# Designing a minibinder for a bacterial PAS fold protein

The target is a bacterial PAS fold-containing protein, or possibly one domain of it.

Target sequence: MVDSKVIEAFHLMWGNFPEPVMLVHKSREILAVNEACSSFGGAAGTKCSDKGSPEQHKGCLANKALATQKATYSKNKSGEKEVIGYWLPLTGYPEIYVHFGIGTTIDYNNLPQ

Starting binder, 90 residues: GEESSSDFFSSFSAKRLKKMIQVFLETMLEALEKAFPDKKDSDTYKNLKEAIDFLMEAAENSDDEEELLQLMQMVVDFRQYMMFIIIQSN

Computed backbone of the complex, before any changes:
Amino acid sequence: MVDSKVIEAFHLMWGNFPEPVMLVHKSREILAVNEACSSFGGAAGTKCSDKGSPEQHKGCLANKALATQKATYSKNKSGEKEVIGYWLPLTGYPEIYVHFGIGTTIDYNNLPQ
Amino acid sequence: GEESSSDFFSSFSAKRLKKMIQVFLETMLEALEKAFPDKKDSDTYKNLKEAIDFLMEAAENSDDEEELLQLMQMVVDFRQYMMFIIIQSN
Repeated sequence: MVDSKVIEAFHLMWGNFPEPVMLVHKSREILAVNEACSSFGGAAGTKCSDKGSPEQHKGCLANKALATQKATYSKNKSGEKEVIGYWLPLTGYPEIYVHFGIGTTIDYNNLPQ
Repeated sequence: GEESSSDFFSSFSAKRLKKMIQVFLETMLEALEKAFPDKKDSDTYKNLKEAIDFLMEAAENSDDEEELLQLMQMVVDFRQYMMFIIIQSN
């Protein structure tokens, strides 16, 4: 069970963020997603693939963020593309984190203007 | 010997980090206005706004990837603090 105030604040803070963002419980249940994430087919009540893979250690970084209450990140390169994943603990709610990958949707090298 | 020839590639990464930080901070300003629509005289609003403005300026004045990574860390930490403040304000 998560406090509805957390869900409301998540949507205020991340709702219009241009990359897919998820609010995630330590169990890996997705508690909420923003509009960009919904466009990728993400939905609350499902499990995302943020569990660590051997190559990326992504599940370890989520566990580390929860344990230390400090944000973790990982720079990953696929060809010429760089994606920076973040796992952000939430102050006051130690079983919850915010997760997203910068560069998932937006190509920061080719933004208009 | 010591070398300092990596700045060229750091400059390309720095450009990306600046834009990322800008997106973070711009969406934080939007959230601030939505969360405190009639509270612009409050200390909470003023302190949050001042911090966001400071971080924007700091990012704009940097061309160093390592410095911008540190700024990004400050920005994401502050974003989570701001989210907590908003939760407490409901």

The site spans a helical stretch (A9, F10, M13, W14), the loop after it (N16, F17, P18), a strand surface (Y86, L88, F100, I102) and a loop near the C-terminus (Y108, N109, L111). The binder meets it with helices 1 and 3. All structures and binding outcomes here are computed, not measured. Each step makes swaps in the best design so far and is compared with it.

1. What happens with F24→L/M72→F? Binder F24 lies against target W14, F17, F100 and I102, while binder M72 touches target Y86. Result: the pair is predicted to be neutral and is not kept. L24 holds only target F17, and F72 adds target I102, so one ring may make up for the other.

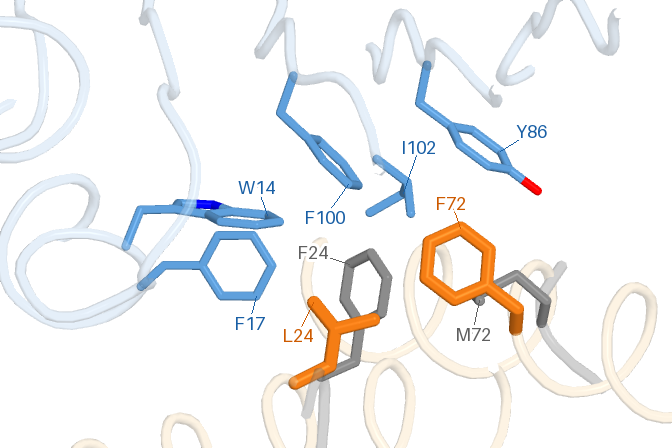
F24→L/M72→F, with old side chains in gray, new ones in orange, and target W14, F17, Y86, F100 and I102 in blue. The close-ups each come from a single predicted structure, whose polar contacts are dashed; only those that persist from model to model count as bonds in the text.

2. How does F24→Y/A31→F fare? F24 occupies that same hydrophobic patch, and binder A31 rests on target M13. Result: the prediction is strongly deleterious. Y24 keeps all four neighbors, and F31 adds target L12. A hydroxyl among nonpolar groups may be costly, or the ring at 31 may be too bulky.

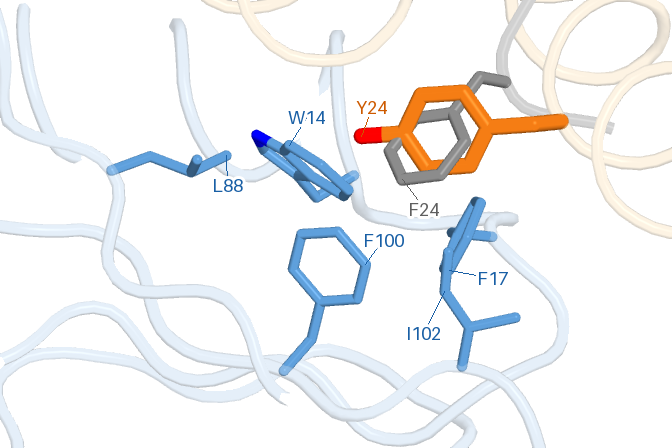
F24→Y beside target W14, F17, F100 and I102.

3. What about M83→W/N90→H? Binder M83 nestles among target A9, F10, M13 and L90, and binder N90 grazes target K5. Result: these swaps are predicted to be deleterious. W83 also reaches target W14, L23 and V98, but H90 has no lasting partner, and binder R16 loses its salt bridge to target E82. Tryptophan may be large enough to unsettle the fit.

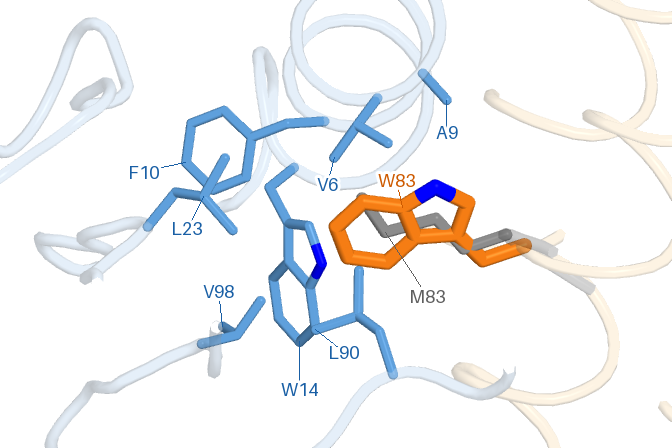
M83→W among target A9, F10, W14, L23, L90 and V98.

4. What does R16→Q/K19→V do? Binder R16 pairs with target E82 and touches Y108 and N109, and binder K19 lies along target Y108 and L111. Result: the predicted effect is neutral, so nothing is kept. Q16 hydrogen-bonds to the target's Y108 backbone, and V19 retains both neighbors. Neither positive charge seems essential.

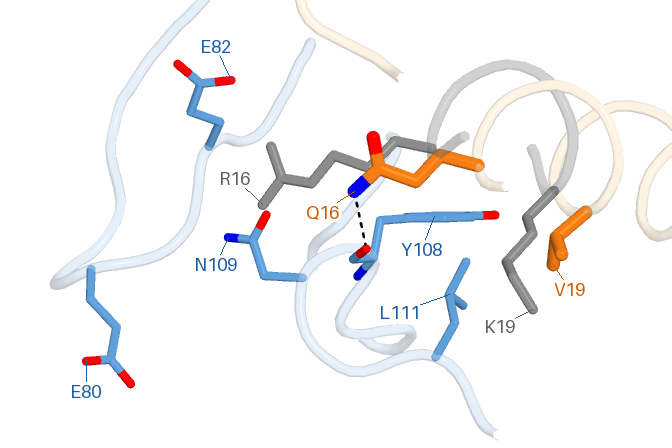
R16→Q/K19→V near target E82, Y108, N109 and L111.

5. Does T27→Y/R79→M change the picture? Binder T27 touches target F17. Binder R79 lies on target M13 and W14 and hydrogen-bonds to the M13 backbone. Result: the model predicts no real change. Y27 spreads over target N16, F17 and P18. M79 loses the hydrogen bond but keeps both neighbors, suggesting that arginine's nonpolar stem does much of the work.

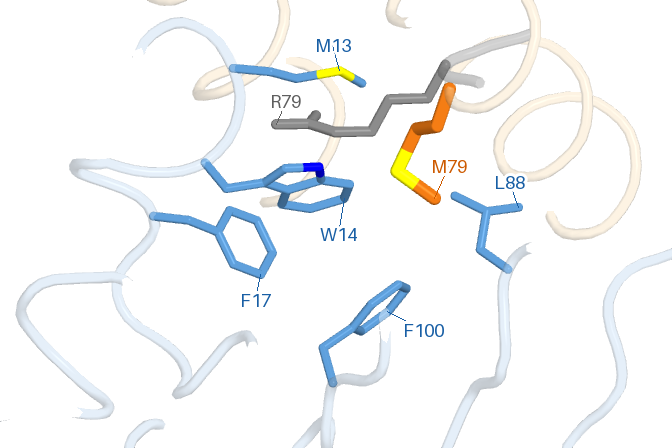
R79→M beside target M13, W14 and F17.

6. How about A31→L/Y81→S? A31 sits on target M13, and binder Y81 only brushes target T91. Result: this is also predicted to be neutral. L31 adds target N16, while S81 makes no persistent contact. Position 31 appears to have room for moderate growth.

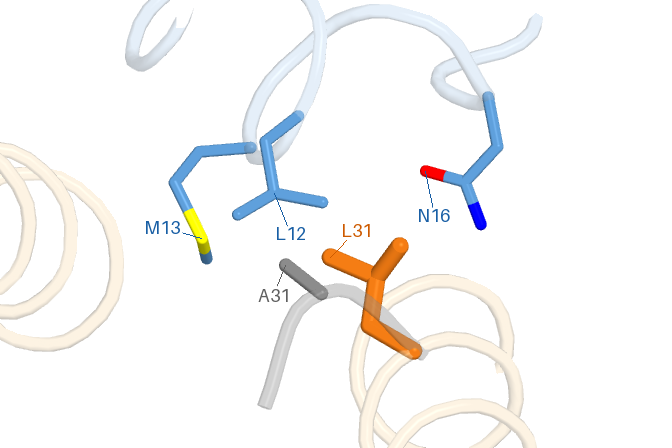
A31→L next to target L12, M13 and N16.

7. What comes of Q73→A/Q80→K? Binder Q73 skims target A71 and Y73. Binder Q80 touches target L88 and hydrogen-bonds to the P89 backbone. Result: neutral is again the prediction. A73 is out of contact, while K80 turns to target T91 and the Q69 backbone, perhaps trading one polar anchor for another.

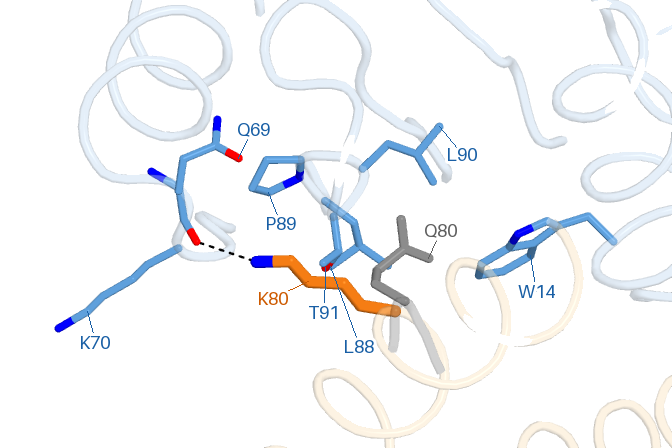
Q80→K near target Q69, L88, P89 and T91.

8. Where does R16→H/M28→Y lead? R16 links target E82 with Y108 and N109, and binder M28 sits at the fringe of target M13. Result: the combination is predicted to be deleterious. H16 stays on Y108 and N109 without the salt bridge, and Y28 gains nothing. Step 4 tolerated losing that bridge, so ring shape at either position is a likelier cause.

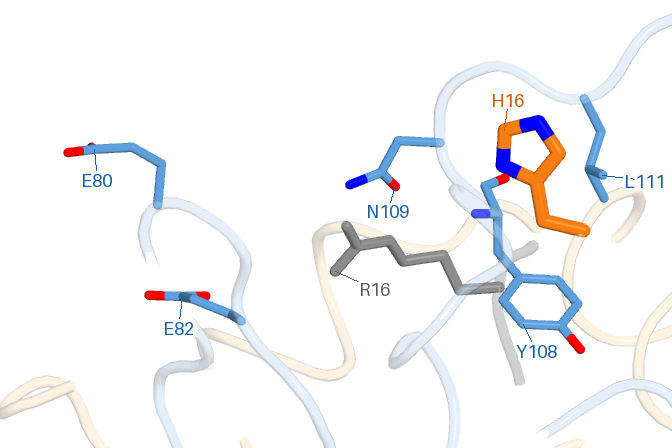
R16→H near target E82, Y108 and N109.

9. What is the effect of E65→F/R79→K? Binder E65 has no regular partner, and R79 engages target M13 and W14. Result: these come out neutral in the prediction, leaving the starting binder as the best design so far. F65 finds no partner either. K79 reproduces arginine's contacts, backbone hydrogen bond included, as might be expected of another long, flexible cation.

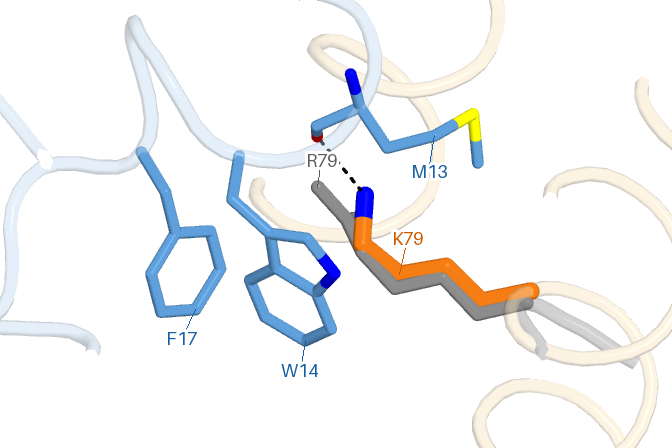
R79→K beside target M13, W14 and F17.

10. What happens with F8→V/F84→R? Binder F8 makes no consistent contact, and binder F84 lies on target T91 and G92. Result: the pair is predicted to be beneficial, and both swaps carry forward. V8 meets target Y73, S74 and I84, and R84 hydrogen-bonds to the target's T91 backbone. Binder F9, S10 and F12 gain contacts too, although R16 loses its salt bridge. Closer seating of helix 1 or the new hydrogen bond could be responsible.

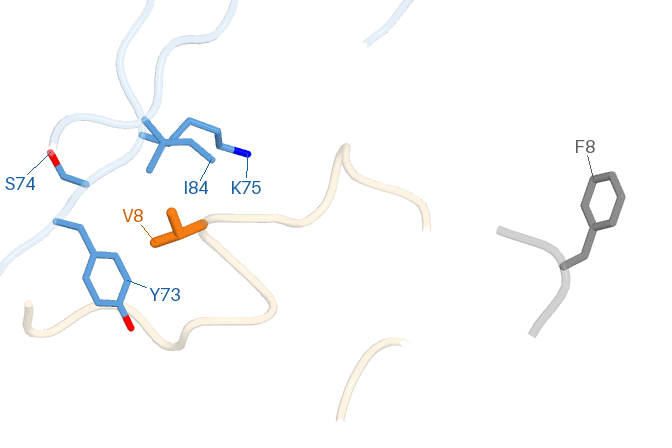
F8→V near target Y73, S74, K75 and I84, with the earlier binder superimposed.

11. How does R16→H/M82→F fare? R16 now hydrogen-bonds to target Y108 and N109, and binder M82 touches target M13. Result: a deleterious effect is predicted. H16 keeps a bond to N109 but loses the backbone bonds, while F82 stays on M13. Both designs with H16 fall behind, hinting that a short ring suits this loop poorly, though it is never tested alone.

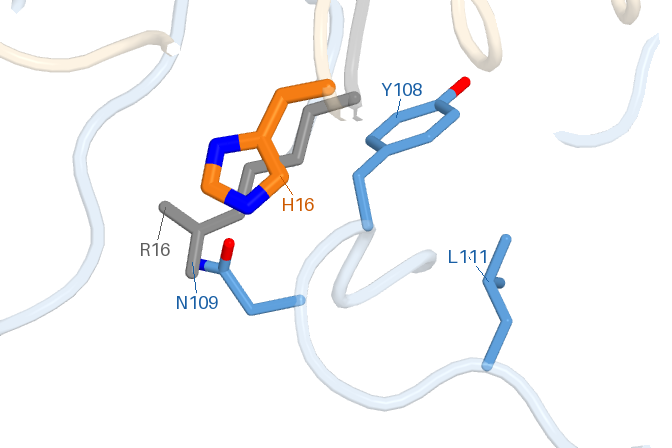
R16→H beside target Y108, N109 and L111.

12. What about F9→Y/Q80→M? Binder F9 rests on target Y73, I84 and Y86, and Q80 contacts target L88 and P89. Result: the swaps are predicted to be neutral and are set aside. Y9 leaves the interface, while M80 reaches target W14, L88, L90 and V98. New hydrophobic contact on helix 3 may offset the losses on helix 1.

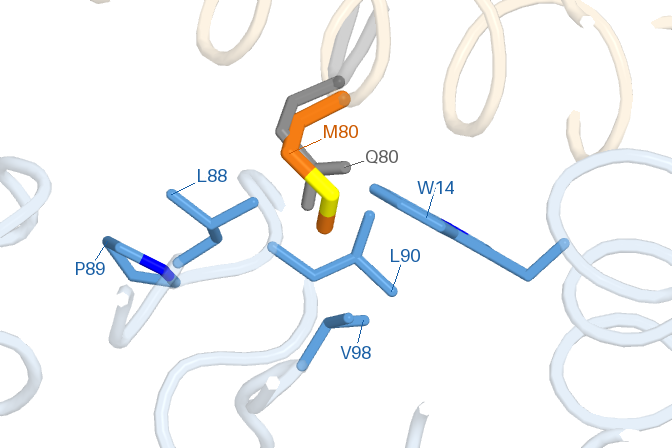
Q80→M among target W14, L88, L90 and V98.

13. What does K19→N/F24→R/T27→Y do? K19 lies on target Y108 and L111, F24 on the hydrophobic patch, and T27 on target N16 and F17. Result: the trio is predicted to be deleterious. N19 bonds to the target's Y108 backbone, and Y27 adds target P18. R24 bonds to target Y86 but gives up W14 and F100. Placing a charge in that greasy patch is a plausible cost.

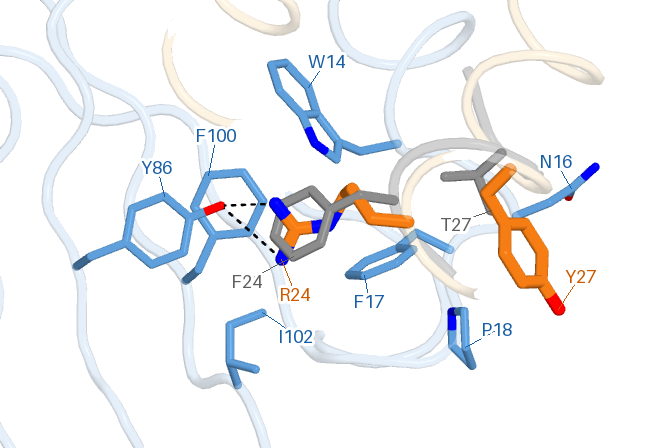
F24→R/T27→Y near target W14, N16, F17, P18, Y86 and F100.

14. What comes of V8→I/F24→N/M83→F? V8 touches target Y73, S74 and I84, F24 covers its patch, and M83 sits by target F10 and M13. Result: the predicted outcome is neutral, and none is kept. I8 disengages and N24 holds only target F17, but F83 adds target V6, W14 and V98. That ring may compensate, and the ring at 24 appears dispensable in this setting.

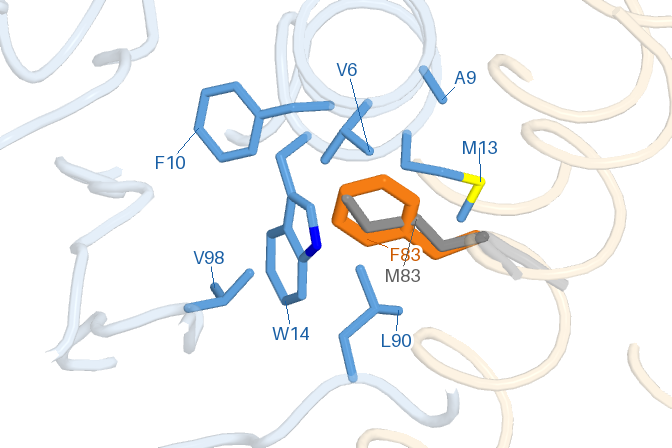
M83→F among target V6, A9, F10, M13, W14, L90 and V98.

15. How about F9→L/R79→W/Q80→L? F9 lies on the target strands, while R79 and Q80 bond to the target backbone at M13 and P89. Result: this set is predicted to be strongly deleterious. L9 loses contact, W79 adds target F17, and L80 keeps only target L88. Each backbone bond was expendable earlier, so losing both together, or crowding by tryptophan, may explain the drop.

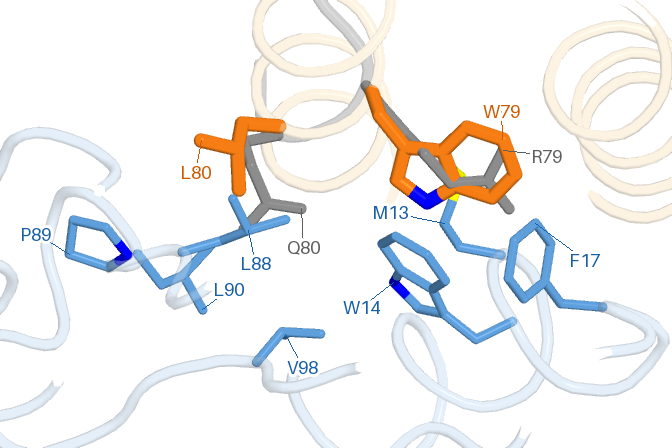
R79→W/Q80→L near target M13, W14, F17, L88 and P89.

16. Where does F12→L/I87→H lead? Binder F12 touches target I84 and Y108, and binder I87 touches target K5, V6, A9 and Y93. Result: the model predicts a strongly deleterious effect. L12 only grazes I84. H87 hydrogen-bonds to target D3 and Y93 but leaves A9. The polar gains apparently fail to replace hydrophobic packing at one or both positions.

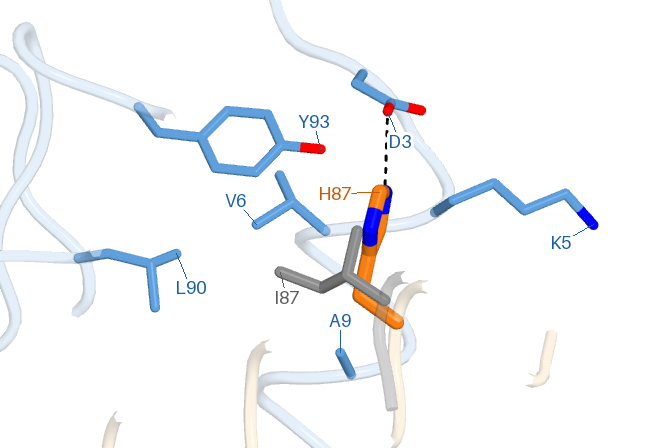
I87→H near target D3, K5, V6, A9 and Y93.

17. What is the effect of F9→N/K19→N/Q73→H? F9 rests on target Y73, I84 and Y86, K19 on target Y108 and L111, and Q73 at the edge of target A71 and Y73. Result: the trio is predicted to be beneficial and is kept. The pose shifts, and N9 leaves the interface. H73 lies against target Y73 and Y86 and hydrogen-bonds to Y86, while N19 and binder K15 bond to the target backbone at Y108 and N109. H73 may take over F9's role, but N19 also appeared in step 13, and no single swap can be credited.

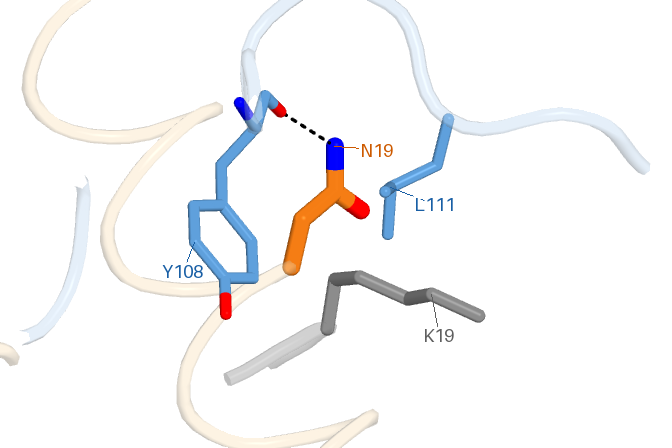
K19→N beside target Y108 and L111.

The best design overall combines steps 10 and 17, carrying F8→V/F9→N/K19→N/Q73→H/F84→R. It is predicted to bind better than the start, with a confidently modelled interface.

Final sequence: GEESSSDVNSSFSAKRLKNMIQVFLETMLEALEKAFPDKKDSDTYKNLKEAIDFLMEAAENSDDEEELLQLMHMVVDFRQYMMRIIIQSN

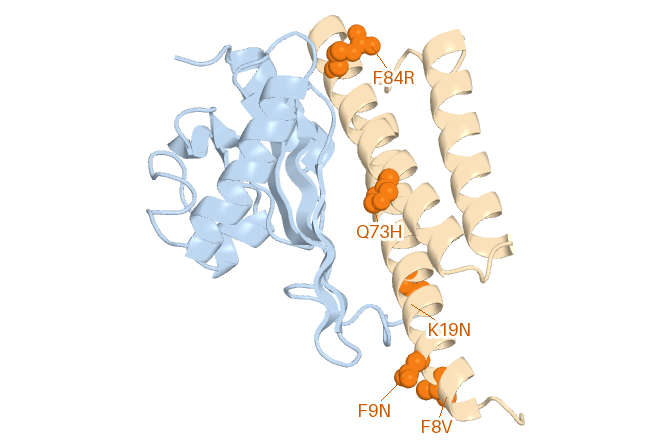
The final complex, with the target pale blue, the binder pale orange, and side chains that differ from the start as orange spheres.

So what does this target want? The predictions favor a hydrophobic center: binder M20 on target I102 and Y108, F24 on target W14, F17, F100 and I102, V76 on target L88, and M83, I86 and I87 along the target helix around A9. Smaller uncharged residues at 24, or phenylalanine at 83, are tolerated alongside other swaps.

Around that center, they favor side chains that combine packing with hydrogen bonding: binder N19 at target Y108, H73 at target Y86, and Q80 at target L88 and P89. Flexible residues suit binder position 16 (arginine or glutamine) and position 79 (arginine, lysine or methionine). The salt bridge to target E82 appears optional.

The predictions disfavor designs with histidine at binder 16 or 87, tyrosine or arginine at 24, phenylalanine at 31, leucine at 12, or tryptophan at 79 or 83. Each came with other swaps, so these warnings are provisional. Extra contacts from a larger side chain do not by themselves bring better predicted binding.